Interviewer: The target is an Asp23/Gls24 family envelope stress response protein from Streptomyces.

Target sequence: MSTDVTERPPVRERGATTVADRVVAKISAQAAKEALGGVPEGGHRPHASVVVHRDAARISVSLELDYPTDVGRRCGAVRARVRGRVEELVGMEVHEVAVHVERLHSPRTAPAARKGRLA

Starting nanobody, numbered sequentially along its chain: QVQLQESGGGLVQAGGSLRLSCAVSGITFSIYNMYWYRQAPGKQRELVAIITDDGDPIYADSAKGRFTISRDNTKNTVYLQMDNLKPEDTAVYYCNAKRGRLDYWGQGTQVTVSS

Backbone model:
């Protein structure tokens, strides 16, 4: 038996771990919500999809914003937080975070109470 | 002297429940993200659930709707409540704590689900 004269195998290393793409998507959606500070009234939570290509993740995030707002700054904050949280929580390299603003919520188009007063 | 100690594993019949615990010492528990992984014979170790330092849970699809991760920062403990267990859930379950480059693992606890 070869083990009679050889050291035991190297100190046990934790094997490779696996994290499903849907978990990365859930992490991304939550990170987006964190960067926004919440969800607009009447709006939906952010959602995300993840595509892995050549060992890098590409993440698409769909979200809604209150308006008026600095859309560019807020989307930049979302991209940064999503990248940081995915890298932090799962150790995956993120090639791109694409942010899609699905809807803008404007107080100026608020229902009857506002229109009644203006009329 | 960081220590992660899993407990609560064992043999259970399909459809049954188990609650895993992982007691953590030697770190400031409240600032760590906590994880449960599992490894079945002949398979890669796979993520089951995350609970962030803010207390937000994230589940793999295999766990969603059946497992609940939680943490108690006053007891420095993370839990995994496993309900409606299936033979496919048979694995060694590992507790893991991460913050930045810091990465600590428990020794694991065996869960065996018989049909």
């Amino acid at each position: 038996m070869s083990t009679d004269v050889t050291e035991r195998p190297p100190v046990r290393e934790r094997g490779a771990t696996t994290v499903a793409d849907r978990v990365v998507a859930k992490i991304s959606a939550q990170a987006a919500k964190e960067a926004l500070g919440g969800v607009p009234e009447g709006g939906h939570r952010p959602h995300a999809s993840v595509v892995v290509h050549r060992d890098a993740a590409r993440i698409s995030v769909s979200l809604e914003l209150d308006y008026p707002t600095d859309v560019g700054r807020r989307c930049g904050a979302v991209r940064a937080r999503v990248r940081g949280r995915v890298e932090e929580l799962v150790g995956m390299e993120v090639h791109e975070v694409a942010v899609h603003v699905e809807r803008l919520h404007s107080p100026r188009t608020a229902p009857a109470a506002r229109k009644g007063r203006l009329a | 002297q960081v220590q992660l100690q899993e407990s609560g594993g064992g043999l259970v019949q399909a459809g049954g429940s188990l609650r895993l615990s992982c007691a953590v010492s030697g770190i400031t528990f409240s600032i760590y993200n906590m994880y449960w992984y599992r490894q079945a014979p002949g398979k890669q170790r796979e993520l089951v659930a995350i609970i962030t330092d803010d207390g937000d849970p994230i589940y793999a699809d295999s766990a969603k709707g059946r497992f609940t991760i939680s943490r108690d920062n006053t007891k420095n403990t993370v839990y995994l409540q496993m309900d409606n267990l299936k033979p496919e859930d048979t694995a060694v379950y590992y507790c893991n704590a991460k913050r930045g480059r810091l990465d600590y693992w428990g020794q694991g606890t065996q869960v065996t689900v018989s049909s």

Designer: All the structures and outcomes here come from model predictions, and none from experiment.

Interviewer: Rate the binder mutant Thr52Tyr/Asp53Tyr as positive, negative or null for predicted affinity.

Designer: Strongly negative, most likely. In the binder's CDR2, Thr52 rests against target Leu89, and Asp53 just reaches target Arg85. The mutant cannot be placed reliably on the target. Adjacent aromatic rings may be too bulky here, though neither is tested alone.

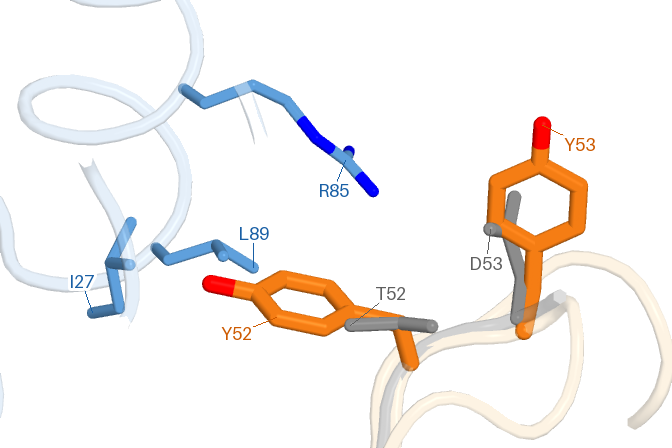
Thr52Tyr/Asp53Tyr overlaid on the parent's pose near Ile27, Arg85 and Leu89, with old side chains gray, new ones orange and target residues blue. The close-ups each come from a single predicted structure, whose polar contacts are dashed; a bond that most other predictions lack is treated as absent in the text.

Interviewer: How does Arg99Tyr fare in the predictions against the parent sequence?

Designer: It fares worse. Neither side chain at this CDR3 position makes a lasting contact with the target, so the contacts don't explain the drop.

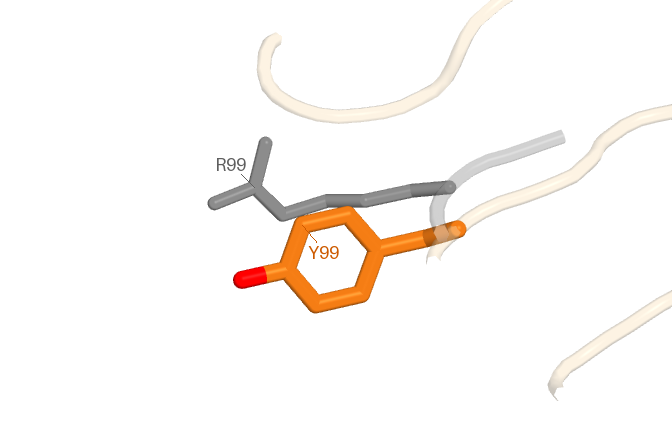
Arg99Tyr, with no target residue near enough to draw.

Interviewer: True or false: Asn33Asp/Lys98Gln/Gly100Arg/Asp103Gln would boost predicted affinity.

Designer: False; it falls sharply, and no dependable binding arrangement emerges. In the parent, CDR1's Asn33 hydrogen-bonds to target Glu88 and leans on Leu89, while CDR3's Asp103 forms a salt bridge with target Arg14. Lys98 and Gly100 have no stable contacts. An acid beside Glu88 and the loss of that bridge could both hurt.

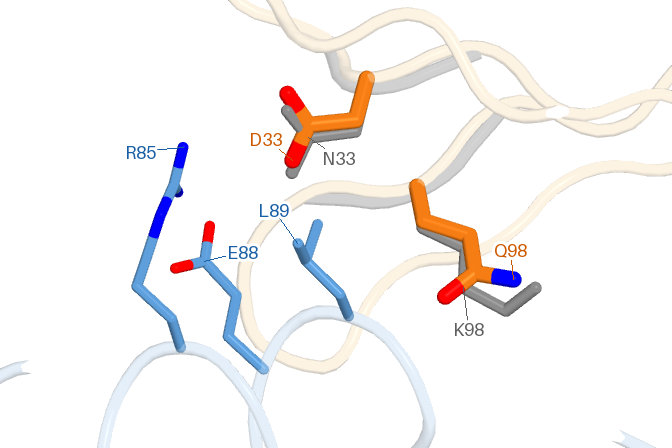
Asn33Asp and Lys98Gln overlaid on the parent's pose, near target Arg85, Glu88 and Leu89.

Interviewer: Is Tyr35Trp expected to bind worse than the parent sequence?

Designer: Yes, much worse. CDR1's Tyr35 lies against target Leu89 and hydrogen-bonds to its backbone. With tryptophan, the model finds no convincing placement, perhaps because the larger ring doesn't fit.

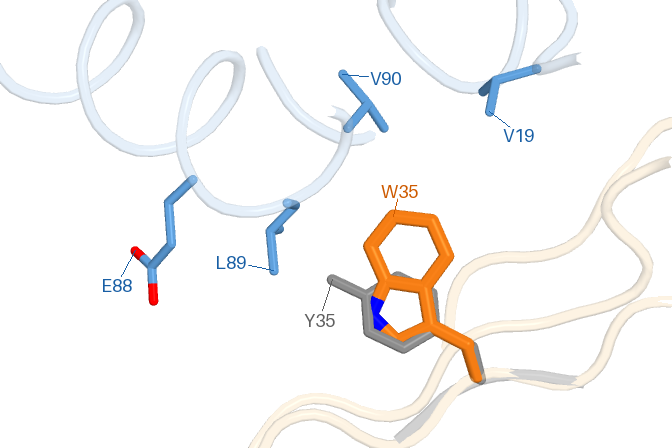
Tyr35Trp overlaid on the parent's pose, near target Val19, Glu88, Leu89 and Val90.

Interviewer: Pick the word for the predicted binding of Tyr35Asp/Tyr59Phe: stronger or weaker?

Designer: Far weaker, again with an uncertain pose. Aspartate would put a charge against the hydrophobic target Leu89. CDR2's Tyr59 bonds to target Lys26 through its backbone, which phenylalanine shares, so I suspect position 35 more, without being able to separate them.

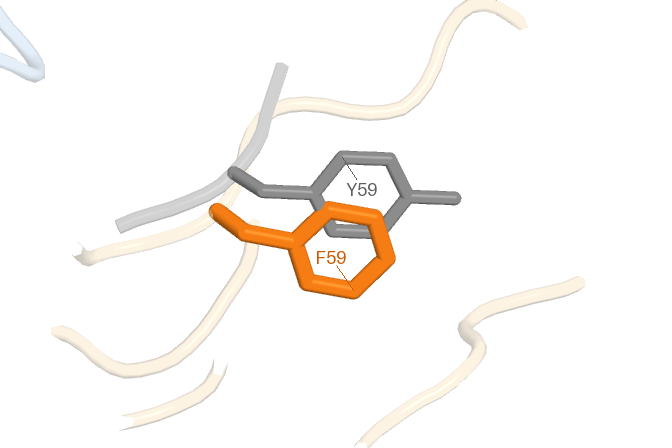
Tyr59Phe, with no target residue near enough to draw.

Interviewer: How would you rate the predicted effect of Asp56Asn on affinity?

Designer: Positive, most likely. CDR2's Asp56 sits near target Glu34, acid against acid. Neutral asparagine only brushes Glu34, and the pose shifts. Relief of that repulsion is the probable benefit. This mutant becomes the parent sequence.

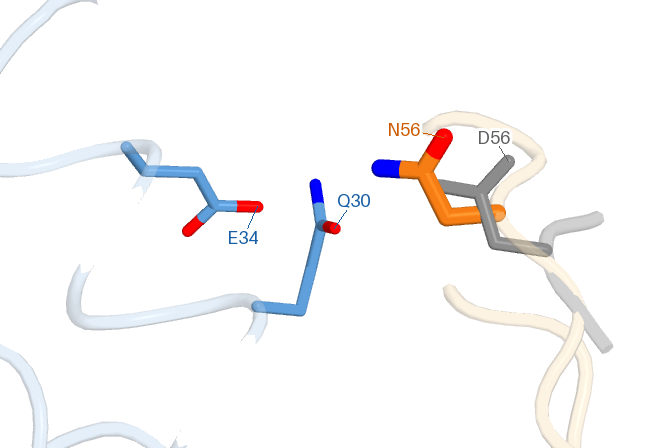
Asp56Asn beside target Gln30 and Glu34.

Interviewer: How does Tyr35Leu/Gly100Arg compare in the model?

Designer: It fares better, and both mutations carry forward. Leu35 gives up tyrosine's hydrogen bond and only grazes target Leu89, while the backbone of Arg100 now bonds to target Glu88. Binder Ile50 settles against Ile27 and Leu89, and Asn33 gains a bond to Arg85. Binder Leu47 loses Val23, and Thr52 eases off Leu89. A smaller hydrophobic residue at 35 may let the surfaces reseat, but the mutations share the credit.

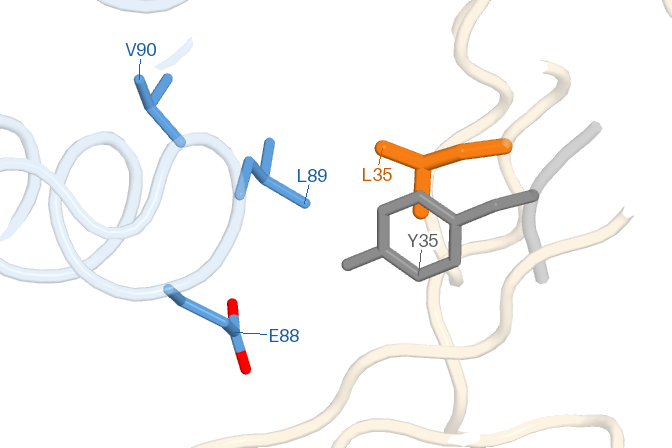
Tyr35Leu near target Glu88, Leu89 and Val90.

Interviewer: True or false: Met34Tyr/Asn56Tyr/Lys98Arg/Leu102Ala would raise computed affinity.

Designer: True, it goes up, making this the new parent sequence. Asn56 was resting against target Gln30; Tyr56 does so and adds a hydrogen bond. Lys98 was touching target Leu89; Arg98 also bonds to the backbone of Glu88 and Leu89. These sit at the end of a helix, where free carbonyls typically suit arginine. The pose shifts, with binder Leu47 regaining Val23 and Asn33 releasing Glu88. Positions 34 and 102 make no consistent contact before or after, and individual contributions are unresolved.

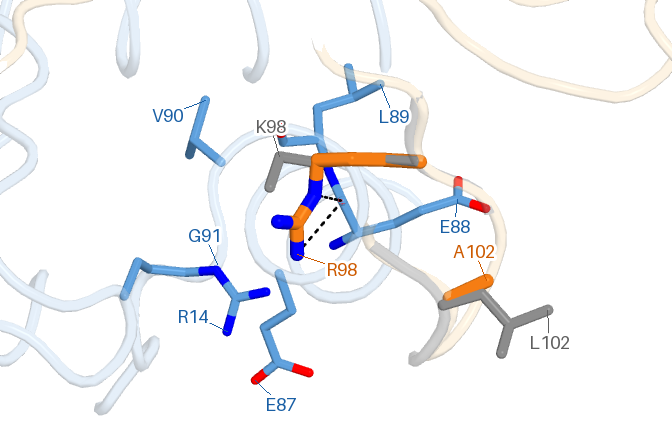
Lys98Arg and Leu102Ala with the old binder overlaid on the new pose, near target Arg14 and Glu87 through Gly91.

Interviewer: Is Tyr56Leu a worse binder than the parent sequence, by prediction?

Designer: Yes, it is worse. Leucine still lies against target Gln30 but cannot hydrogen-bond to it. Binder Asn33 also switches from Arg85 to Glu88, and Asp53 loses the salt bridge it makes with Arg85 in the parent. Hydrophobic contact alone seems to offer less than tyrosine's ring and hydroxyl.

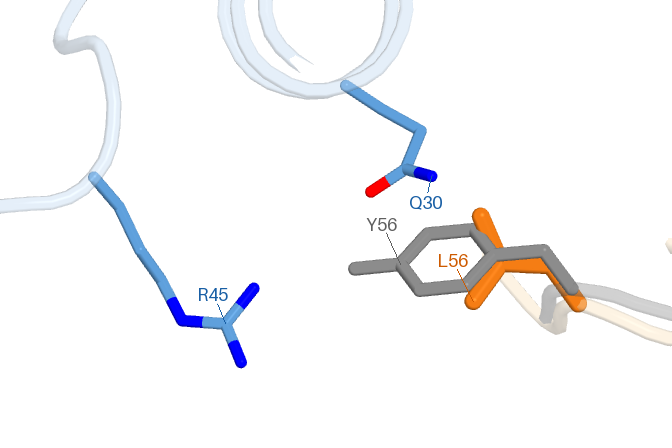
Tyr56Leu with target Gln30 and Arg45.

Interviewer: Stronger or weaker predicted binding for Asp53Tyr/Arg99Met?

Designer: Weaker. Tyr53 trades the salt bridge to target Arg85 for a glancing contact, while Met99, like arginine, only skims Glu88. Binder Asn33 moves from Arg85 to Glu88, Arg100 loses its bond to Glu88, and Trp105 leaves Thr17. The missing bridge is a plausible cause, though position 99 may contribute.

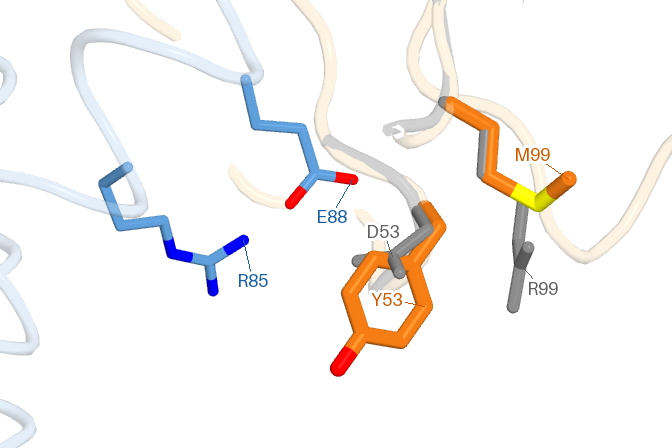
Asp53Tyr/Arg99Met with the old binder overlaid on the new pose, beside target Arg85 and Glu88.

Interviewer: Rate Arg98Tyr for modelled affinity: positive, negative or null?

Designer: Negative, most likely. The ring touches target Arg12, Glu88, Leu89 and Gly91, but arginine's bonds to the target backbone disappear. In the shifted pose, binder Tyr37 and Asn96 bond to Arg12 and Thr52 meets Leu89, while Asn33 loses Arg85 and Arg100 loses Glu88. Broader contact apparently cannot replace those hydrogen bonds.

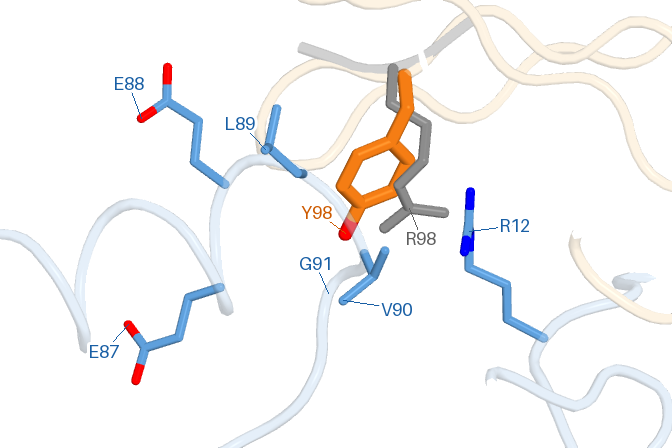
Arg98Tyr with the old binder overlaid on the new pose, near target Arg12 and Glu87 through Gly91.

Interviewer: How does Thr52Asp/Asp54Asn/Ile58Arg/Tyr59Leu fare against the parent sequence?

Designer: Far worse, the model predicts. Some of this CDR2 chemistry looks favorable: Asp52 forms a salt bridge with target Arg85, and Asn54 removes a charge near Glu34. But Ile58 lay against both Lys26 and Ile27, whereas Arg58 keeps only Ile27, and Leu59 lacks the backbone bond to Lys26. Binder Leu47, Ile50 and Asn33 also lose Val23, Ile27 and Arg85, respectively. A loosened hold on the Lys26 helix probably outweighs the gains.

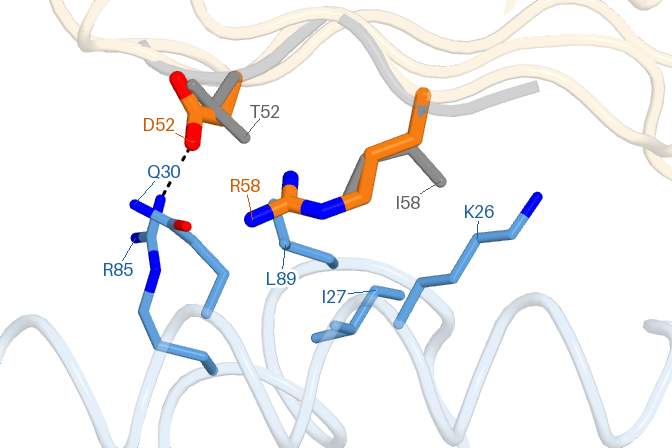
Ile58Arg and Thr52Asp with the old binder overlaid on the new pose, near target Lys26, Ile27, Gln30, Arg85 and Leu89.

Interviewer: True or false: Asp53Glu would boost predicted affinity.

Designer: False; it stays about level, and the parent keeps Asp53. The pose shifts, but glutamate preserves the salt bridge with target Arg85. Charge seems to matter more than length here.

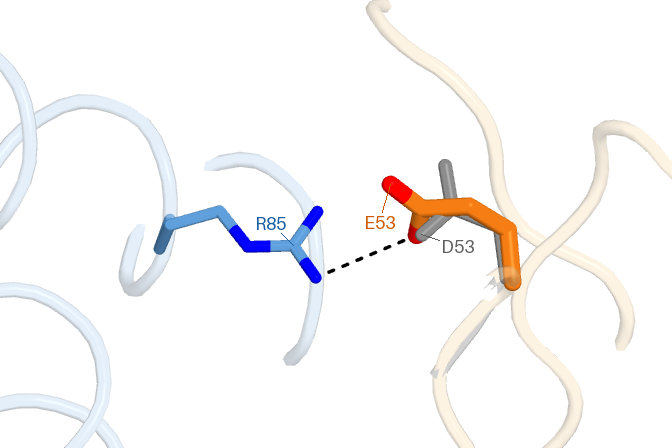
Asp53Glu with the old binder overlaid on the new pose, beside target Arg85.

Interviewer: Is Tyr56Phe/Tyr59Val/Arg98Ser/Arg99Gln predicted to bind worse than the parent sequence?

Designer: Yes, far worse. Phe56 touches target Gln30 without the hydrogen bond. Ser98 still bonds to the Glu88 backbone but loses Leu89 entirely. Val59 retains the backbone bond to Lys26, and Gln99 remains at the fringe of Glu88. The pose moves, taking binder Leu47 off Val23 and Trp105 off Thr17. The losses at 56 and 98 are the likeliest causes, though neither is isolated.

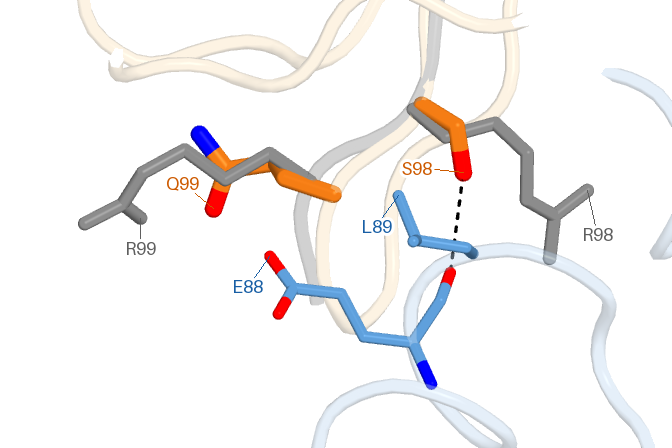
Arg98Ser and Arg99Gln with the old binder overlaid on the new pose, near target Glu88 and Leu89.

Interviewer: Pick the word for Asn33Asp in the predictions: stronger or weaker?

Designer: Much weaker. Aspartate stays against target Leu89 and turns the hydrogen bond with Arg85 into a salt bridge. However, it also brings negative charge close to Glu88, and binder Asp53 loses its own bridge to Arg85. A neutral amide seems better suited to a spot between opposite charges.

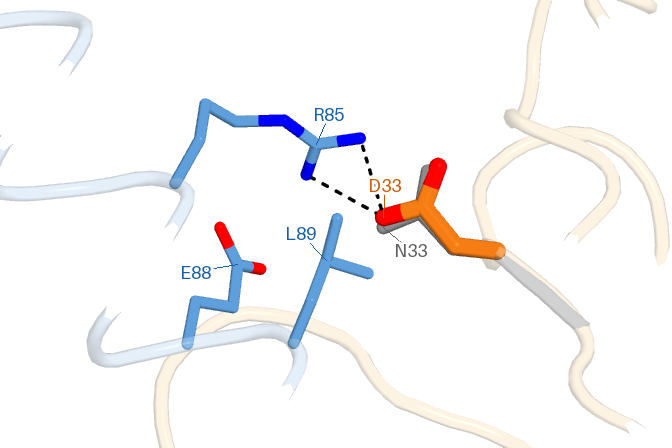
Asn33Asp with the old binder overlaid on the new pose, among target Arg85, Glu88 and Leu89.

Interviewer: Is the expected effect of Arg98His/Arg99Lys on affinity positive, negative or null?

Designer: Negative, most likely. Lys99 gains a salt bridge with target Glu88. His98 still touches Leu89 and bonds to the Glu88 backbone, but misses the Leu89 backbone. Binder Asn33 swaps Arg85 for Glu88, Thr52 replaces Ile50 against Leu89, Arg100 loses its bond, and Asp53 ends up near the like-charged Glu88. The new bridge apparently doesn't repay this rearrangement.

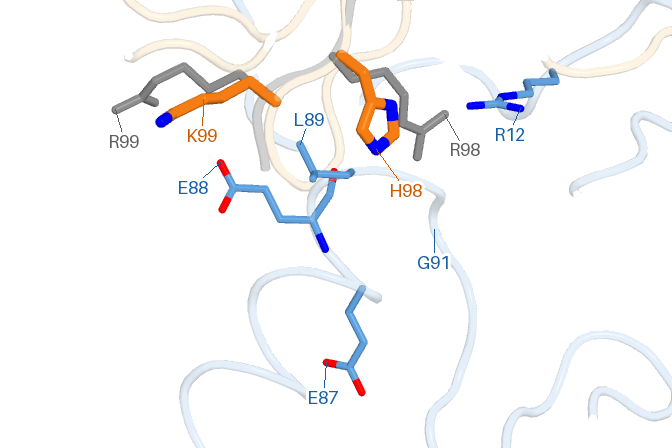
Arg98His/Arg99Lys with the old binder overlaid on the new pose, near target Arg12, Glu87, Glu88, Leu89 and Gly91.

Interviewer: How does Asp53Tyr/Arg98Leu fare in the model?

Designer: It fares far worse. Tyr53 merely brushes target Arg85 and Glu88, with no salt bridge. Leu98 nestles against Glu88, Leu89 and Val90, but its side chain cannot hydrogen-bond. Binder Thr52 gains Leu89, while Asn33 and Arg100 lose their bonds to Arg85 and Glu88. Removing both polar anchors together probably explains the large drop.

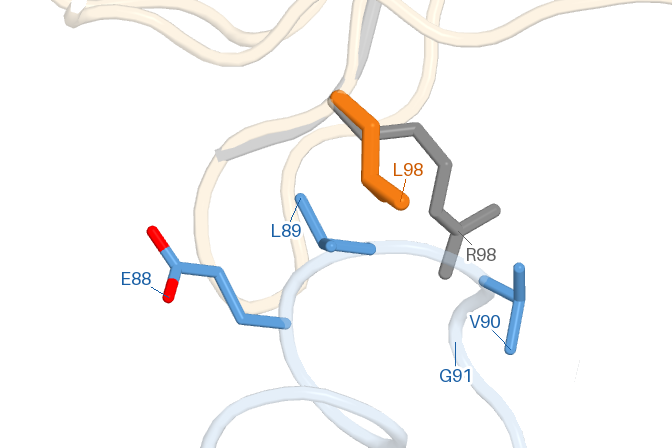
Arg98Leu with the old binder overlaid on the new pose, near target Glu88, Leu89, Val90 and Gly91.

Interviewer: Which design comes out best overall?

Designer: The one carrying Met34Tyr/Tyr35Leu/Asp56Tyr/Lys98Arg/Gly100Arg/Leu102Ala relative to the start. It is predicted to bind far better than the starting nanobody, with a confidently modelled interface.

Final sequence: QVQLQESGGGLVQAGGSLRLSCAVSGITFSIYNYLWYRQAPGKQRELVAIITDDGYPIYADSAKGRFTISRDNTKNTVYLQMDNLKPEDTAVYYCNARRRRADYWGQGTQVTVSS

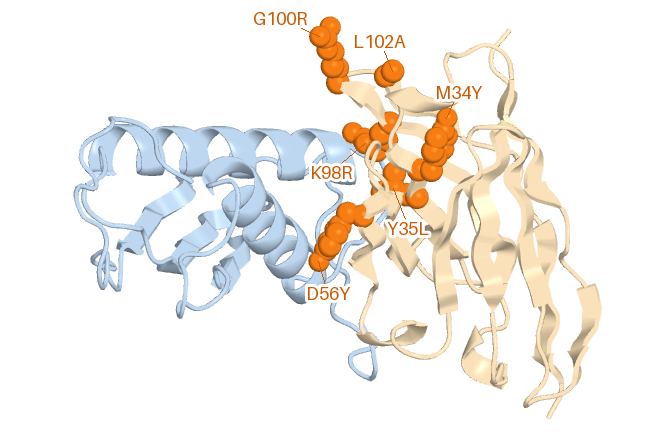
The final complex, with the target pale blue, the binder pale orange and side chains that differ from the start as orange spheres.

Interviewer: What does this target want from a binder?

Designer: Around target Arg85, Glu88 and Leu89, the predictions favor arginine at binder position 98 to bond with the backbone, neutral asparagine at 33, and either acid at 53 to pair with Arg85. They also favor Leu35 together with Arg100, whose bond to Glu88 comes from its backbone.

Along the target's other contacting helix, they favor tyrosine at 56 for Gln30 and keeping hydrophobic Ile50 and Ile58 against Ile27. Binder Tyr59 bonds to Lys26 through its backbone, and Asp61 pairs with Arg22 and Lys26. Framework residues Tyr37, Gln44, Arg45, Leu47 and Trp105 hold the target loop from Ala16 to Val19, partly through backbone bonds, though none is varied here.

The predictions disfavor an acid at 33 or 56, where target glutamates lie close, tryptophan at 35, and trading the polar contacts at 53, 56 or 98 for hydrophobic bulk. A new salt bridge is no assurance of a predicted gain when the surrounding contacts give way.